The target was leucine-responsive regulatory protein, a transcriptional regulator from Pseudomonadota. Its binding site combined a β-strand, a neighbouring helix and the acidic loop between them.

Target sequence: MLLDPIDHRILALLQRNADLSNAALAEQVGLSASACLRRVARLKETGIIQRVVALLDPAHTGRPLTAIVTIEFTRHGSDYRRKLMQALVAEPAVTQCYLVTGHVSCVIVVHMNNMDEYLAFADRHFDQDENVEAFYTHVVMQTVKYEPGPPLPDLP

Starting binder: MIEILEAALRPRRENGIEYVEIVVEYLYPDSSGVLLPRVRFAIYIGDAEEARSVLEKVVERIRRKSR

Here is the predicted structure of the unmutated complex.
């Protein structure tokens, strides 16, 4: 997959605002509308643009509680750990799930209506689970920065 | 049988941020019924009134599991 400088500029613009019309995008990158449309279609078809979504304000969509949860697994069986990870991936309220290095094994980000909903979630997944040694819930006080992806590196 | 070892509120101040640490630790039988593993967790909440309410809810949920 080769990106030329025009592809790079298209991606940089769309990463900041994918709601640009094709005409506005084409003008900013110096292409005809048809050439721009074909380039964007190719970038989507190849998977470099994974999907285009709206970012919603959780406070206005019924999930104002954001928590970051760090989970320490026991050393017992990888089969139980795998089952827990599958269950967490299946939860719509979990938007991020990472296996990490160090003594903490997993970090997730969850979005809930309130603490009652979160406590029920924690009961389902962590409480009485032999594979969970401990878990730590950090209720987010303020989202200082949220950027879904880093800017593209400079072209050589 | 669930036994609560700790259920506490700990006021904290770190890096200029005030918050409350809710610490909970309890014992319950594992799947074999032979060992009583500890379940240990913490919840970190900025508002002190909310932290107190959350601790009460956590304790009630644990006690409900014991009944």

The structures and binding effects described here came from computational prediction and are presumably sensible estimates, but none was measured.

Residues numbered 115 and above belong to the target, and those up to 67 to the binder. Initially, the binder's third strand paired with target residues Phe135 to Val139, its helix lay against Met115 and Leu119, and its Tyr26, Tyr28 and Ser31 reached the loop from Asp127 to Glu130.

## Positions 31, 58 and 61

Asparagine in place of Ser31, phenylalanine in place of Val58 and valine in place of Arg61 were predicted to weaken binding greatly, leaving no reliable pose. In the starting design, Ser31's backbone had hydrogen-bonded to Glu130, Val58 had rested on Leu119, and Arg61 had formed a salt bridge with Asp123. Crowding at Leu119 or loss of the charge pair could have contributed. The starting design was kept.

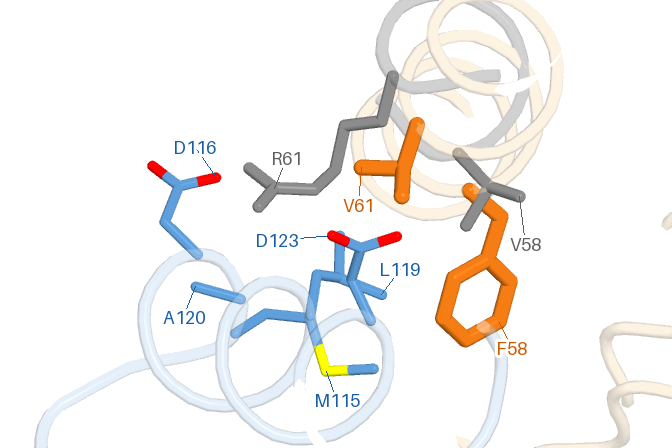
Valine at 61 and phenylalanine at 58 near Leu119 and Asp123, with old side chains gray, new ones orange and target residues blue. Throughout, dashed lines are the polar contacts of just the one model drawn; some don't hold up in repeat predictions, and the text doesn't count them.

## Positions 19, 37 and 42

With phenylalanine in place of Tyr19, valine in place of Pro37 and valine in place of Ala42, the modelled interaction got stronger. Position 19 stayed off the interface, Val37 grazed Glu130, and Val42 retained alanine's backbone pairing and contact with Tyr136. New hydrogen bonds joined Arg40 to Glu133 and Tyr28 to Glu130. Valine favors β-strands and may have steadied this one, although no mutation was tested alone. This became the best design so far.

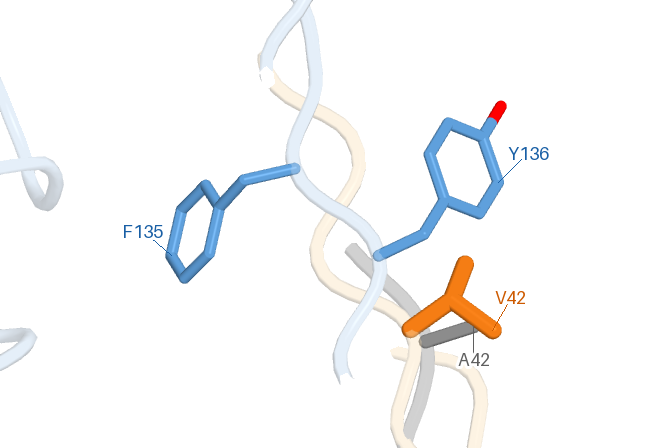
Valine in place of Ala42, beside Phe135 and Tyr136.

## Position 30

Glutamate in place of Asp30 was predicted to weaken binding. This loop position already held a negative charge near Glu130, and the longer side chain pressed against that residue, probably increasing the repulsion. Aspartate stayed.

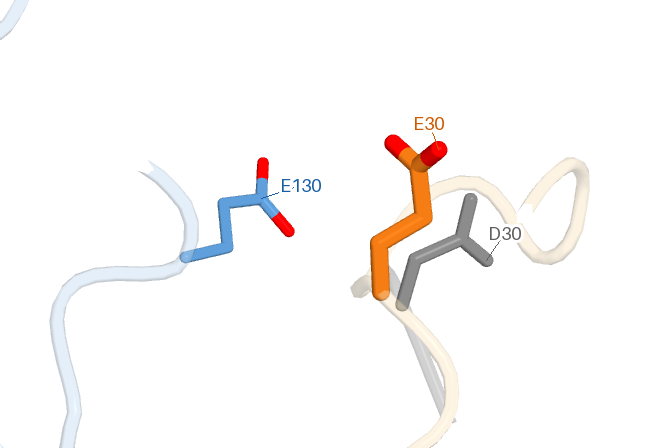
Glutamate in place of Asp30, beside Glu130.

## Positions 41, 43 and 61

A variant with leucine in place of Phe41, lysine in place of Ile43 and lysine in place of Arg61 was predicted to bind much more weakly. No dependable pose emerged, and it was dropped. Phe41 had covered Leu119 and Phe135, Ile43 had met Met115 and Thr137, and Arg61 had paired with Asp123. Putting a charge into the largely nonpolar packing at 43 was one plausible cause.

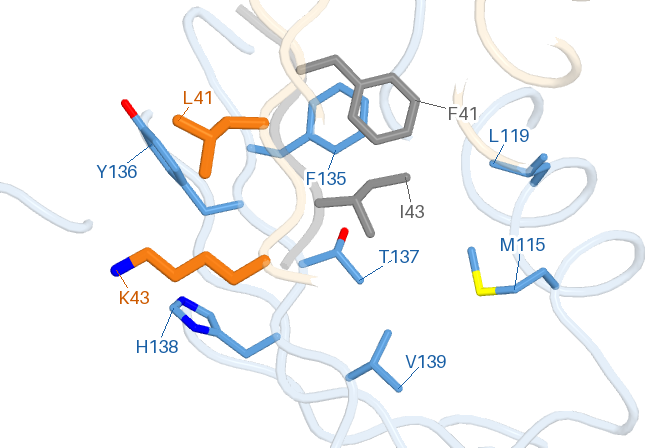
Leucine at 41 and lysine at 43, overlaid on the earlier pose near Met115, Phe135 and Thr137.

## Position 41

Tyrosine in place of Phe41 made the modelled interaction stronger. The ring, on the pairing strand, still lay against Phe135 but now touched Asp127 instead of Leu119. A ring with a polar tip may have suited this boundary between nonpolar and acidic surfaces, though no hydrogen bond from it was seen. Arg61 also settled against Ala120, and Asp30 against Glu130. The mutation was carried forward.

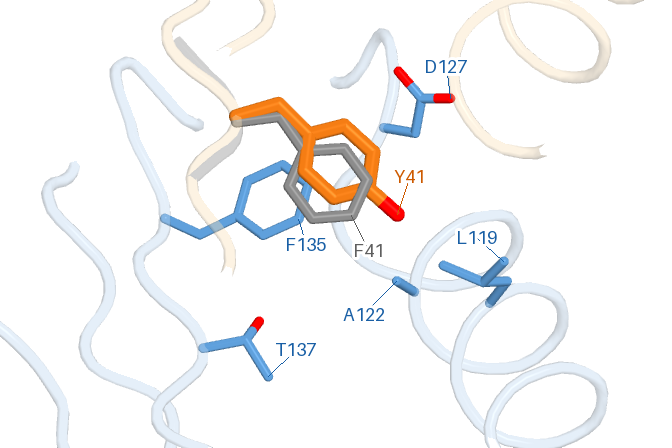
Tyrosine in place of Phe41, among Leu119, Asp127 and Phe135.

## Position 57

Leucine in place of Lys57 left predicted binding about the same. This helix position lost its salt bridge to Asp116 but kept its contact with Leu119, suggesting that the charge pair contributed little on balance. Lysine was retained.

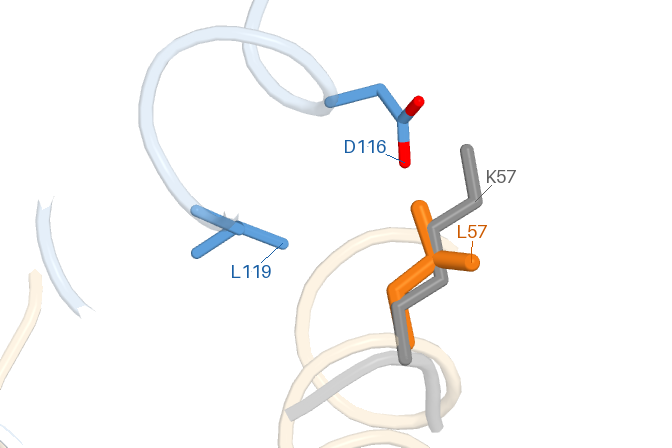
Leucine in place of Lys57, near Asp116 and Leu119.

## Positions 41, 44 and 58

The modelled interaction got far weaker with threonine in place of Tyr41, phenylalanine in place of Tyr44 and proline in place of Val58. The variant had no trustworthy pose and was set aside. Threonine removed the ring that had covered Phe135, and proline probably disrupted the helix facing Leu119. Any effect of removing the hydroxyl from Tyr44, which had lain on Tyr136 and His138, could not be separated from these.

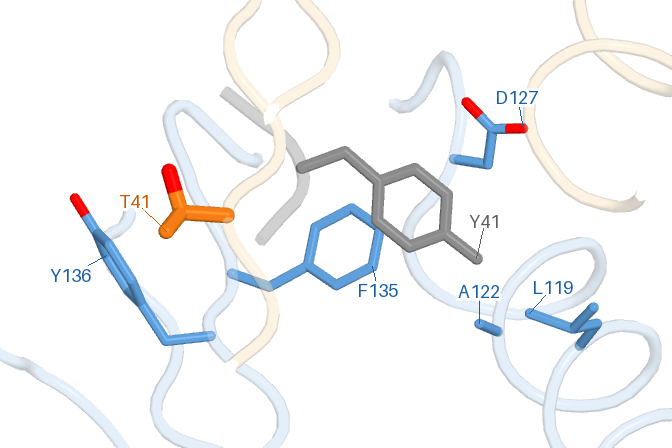
Threonine in place of Tyr41, overlaid on the earlier pose near Asp127 and Phe135.

## Positions 30, 40 and 57

Leucine in place of Asp30, glutamate in place of Arg40 and phenylalanine in place of Lys57 were predicted to weaken binding sharply. No convincing pose was found, and none was kept. Asp30 had touched Glu130, Arg40 had paired through its backbone with Glu133 and Phe135, and Lys57 had bridged to Asp116. Losing positive charge and placing an acid near Glu133 may have suited this acidic site poorly.

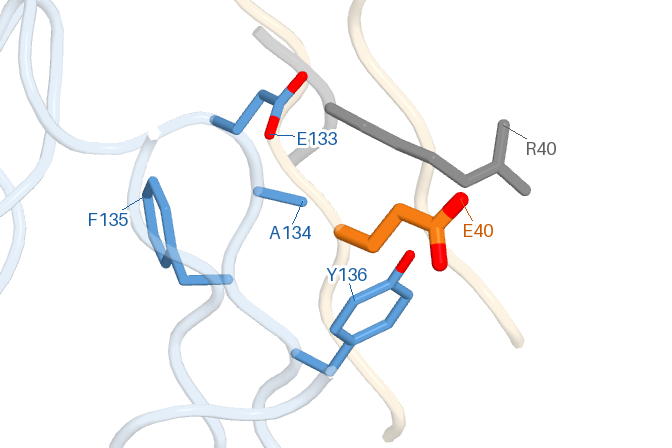
Glutamate in place of Arg40, overlaid on the earlier pose along Glu133 to Tyr136.

## Position 38

Predicted binding was essentially unchanged by lysine in place of Arg38. Both positively charged side chains only brushed Glu133 from the pairing strand, so little seemed to be at stake, although Asp30 lost its packing against Glu130. Arginine remained.

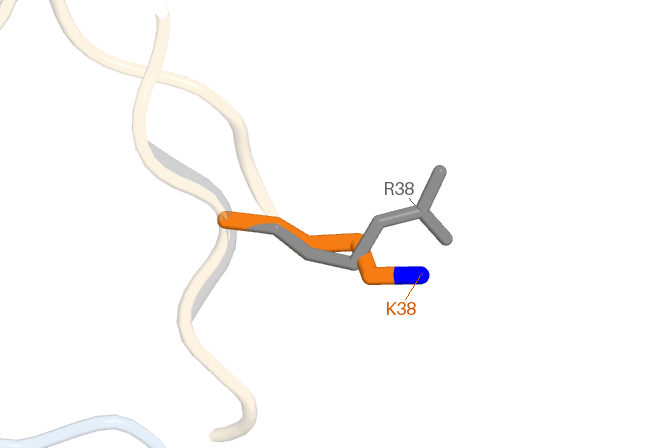
Lysine in place of Arg38, with no target residue near enough to be drawn.

## Positions 17, 50, 61 and 62

The variant carrying methionine in place of Ile17, aspartate in place of Glu50, tyrosine in place of Arg61 and leucine in place of Ile62 was predicted to bind far more weakly. Met17 still met Met141, while Asp50 lost a faint contact with Met115. Tyr61 hydrogen-bonded to Asp123 but gave up arginine's packing on Leu119 and Ala120. Position 62 lost its backbone bond to Gln128, and Tyr28 its bonds to Asp129 and Glu130. The hold on both helix and loop appeared to suffer, and the variant was discarded.

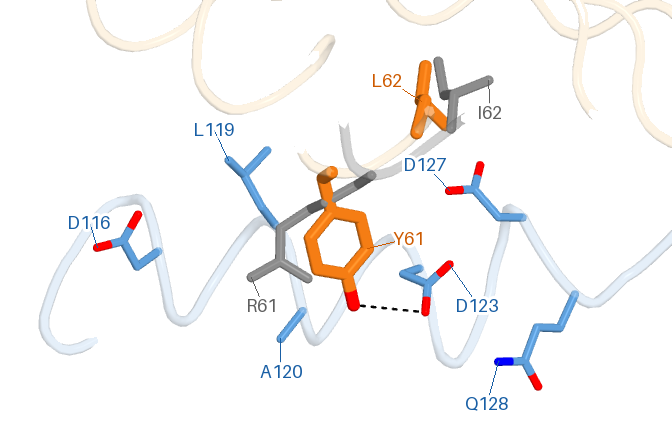
Tyrosine at 61 and leucine at 62, near Leu119, Asp123 and Asp127.

## Positions 41, 42 and 44

Glutamine in place of Tyr41, isoleucine in place of Val42 and isoleucine in place of Tyr44 made the modelled interaction much weaker. The strand slipped by one residue, so that Gln41 took over Val42's pairing with Phe135 and Thr137. Ile44 met Val139 instead of Tyr136 and His138, and Tyr26 and Tyr28 left Gln128. The lost rings may have helped set the strand's alignment. These mutations were not kept.

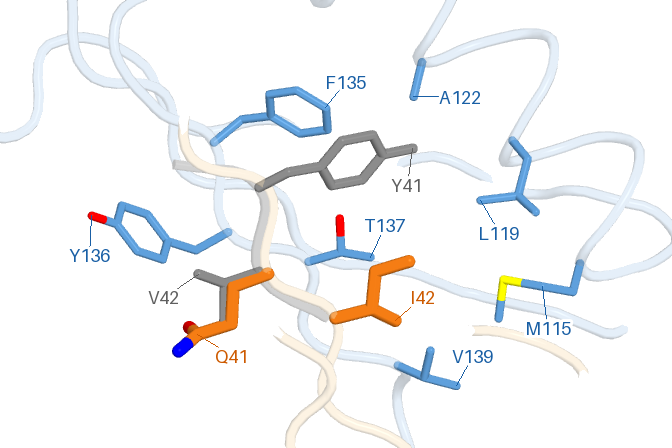
Glutamine at 41 and isoleucine at 42, beside Phe135, Tyr136 and Thr137.

## Position 61

With asparagine in place of Arg61, the binder was predicted to bind more weakly. Arginine had stretched across Leu119 and Ala120, whereas the short, neutral asparagine only skimmed Asp123. Tyr26 and Tyr28 also lost their packing against Gln128. Length and positive charge probably both mattered here, and arginine stayed.

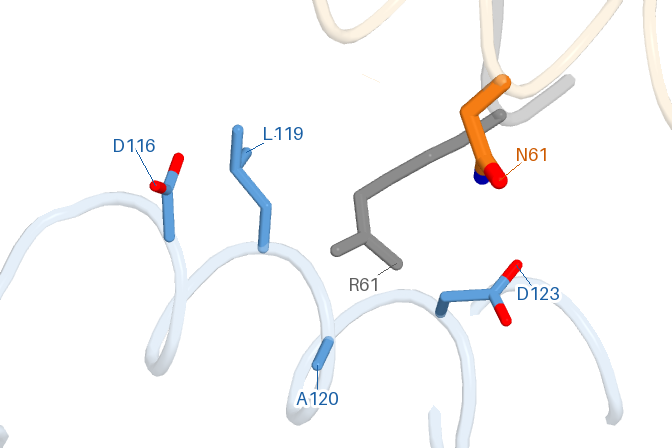
Asparagine in place of Arg61, near Leu119, Ala120 and Asp123.

## Positions 28, 31, 42 and 62

Together, phenylalanine in place of Tyr28, lysine in place of Ser31, serine in place of Val42 and leucine in place of Ile62 were predicted to weaken binding severely. Phe28 still touched the target loop but, lacking a hydroxyl, lost the hydrogen bonds to its backbone from Gln128 to Glu130. Lys31 lost serine's side-chain bond to Glu130, Ser42 preserved the strand pairing, and Leu62 made no lasting contact. The missing loop bonds offered a likely explanation, and the variant was dropped.

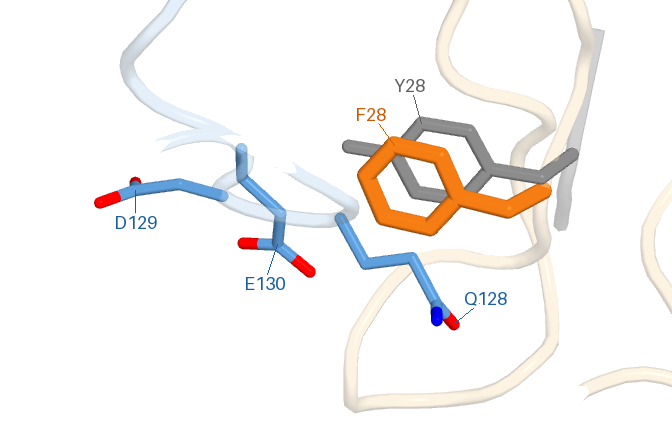
Phenylalanine in place of Tyr28, beside Gln128, Asp129 and Glu130.

## Positions 2, 28, 62 and 65

A much weaker modelled interaction followed from valine in place of Ile2, tryptophan in place of Tyr28, valine in place of Ile62 and glutamate in place of Lys65. Both valines lost contact with Gln128, and Trp28 made only glancing contact with the loop that tyrosine had hydrogen-bonded. Glu65 bonded to Gln128 but turned a salt bridge with Asp123 into a likely repulsion. The best design so far was unchanged.

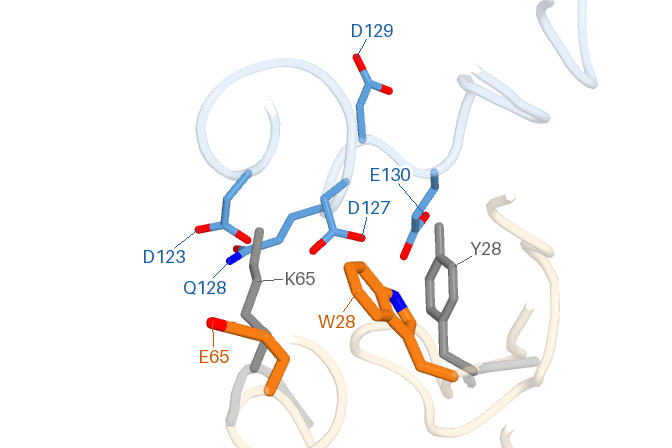
Glutamate at 65 and tryptophan at 28, near Asp123 and the Asp127 to Glu130 loop.

## Positions 43, 54, 58 and 62

A variant combining valine in place of Ile43, threonine in place of Val54, isoleucine in place of Val58 and leucine in place of Ile62 was predicted to bind more tightly. Val43 kept Thr137 but released Met115, which Glu50 now packed against. Position 54 switched from Met115 to Leu119, joining the larger Ile58. Leu62 exchanged a backbone bond to Gln128 for packing on Asp127, whose backbone now bonded to Tyr26. The gain may have reflected collective repacking, since Leu62 had also appeared in variants predicted to be much weaker. All four mutations were carried forward.

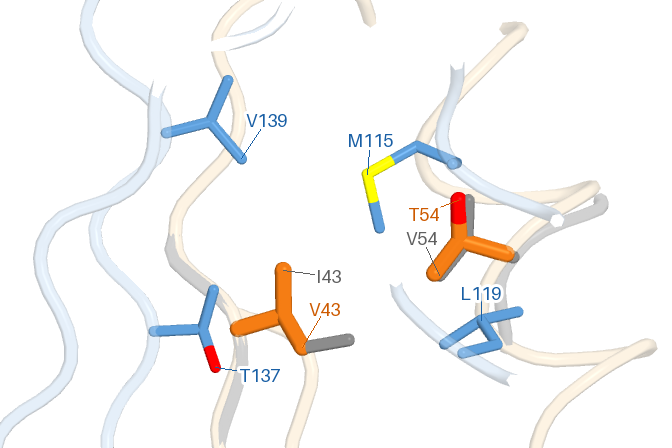
Valine at 43 and threonine at 54, near Met115, Leu119 and Thr137.

## Positions 40, 42, 44 and 62

Tyrosine in place of Arg40, isoleucine in place of Val42, leucine in place of Tyr44 and valine in place of Leu62 were predicted to weaken binding greatly. The strand slipped again: Tyr40 occupied Tyr41's former spot against Asp127 and Phe135, Ile42 moved to Thr137, and Leu44 to Val139. Val62 no longer reached Asp127. Both slipped variants carried Ile42 and lacked a ring at 44, so either feature may have encouraged the shift. The variant was not adopted.

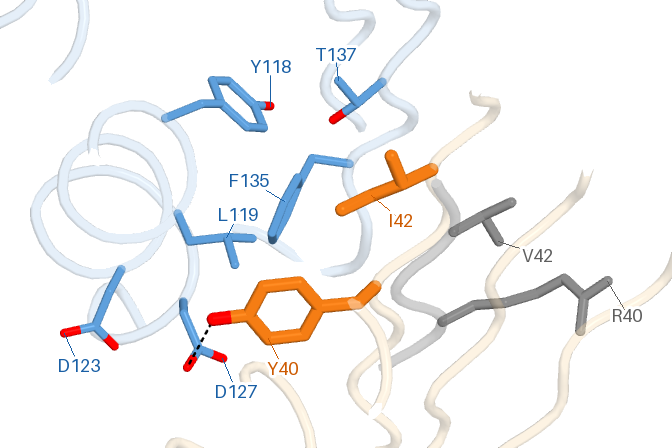
Tyrosine at 40 and isoleucine at 42 near Asp127, Phe135 and Thr137, with the old binder overlaid on the new pose.

## What the predictions favored

The best design overall carried Phe19, Val37, Tyr41, Val42, Val43, Thr54, Ile58 and Leu62, and was predicted to bind far more tightly than the starting design.

Final binder: MIEILEAALRPRRENGIEFVEIVVEYLYPDSSGVLLVRVRYVVYIGDAEEARSTLEKIVERLRRKSR

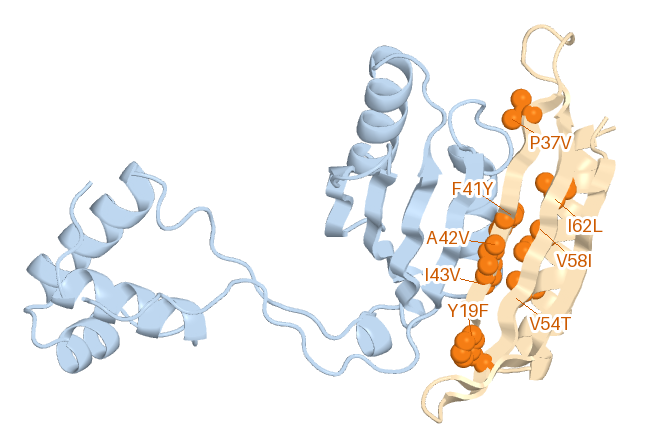
The final complex, with the target pale blue, the binder pale orange and side chains that differ from the start as orange spheres.

The predictions favored a binder strand paired with target residues Glu133 to Val139 through positions 40, 42 and 44. Its preferred side chains were tyrosine at 41 against Phe135 and Asp127, valine at 42 and 43, and tyrosine at 44 over Tyr136 and His138. Isoleucines at 17 and 45 covered Met141, Met115 and Val139. On the binder's helix, modest side chains at 54 and 58 fitted Leu119, while long, positive ones at 61 and 65 complemented Asp123. The target loop was held by tyrosines at 26 and 28 and serine at 31. Positions 38 and 57 tolerated the single substitutions tried.

The predictions disfavored a longer acid at 30 and a short, neutral residue at 61. Evidence from combined mutations also argued, less directly, against acids at 40 or 65, a charge at 43, proline in the helix, and removing the hydroxyl at 28 or the rings at 41 and 44.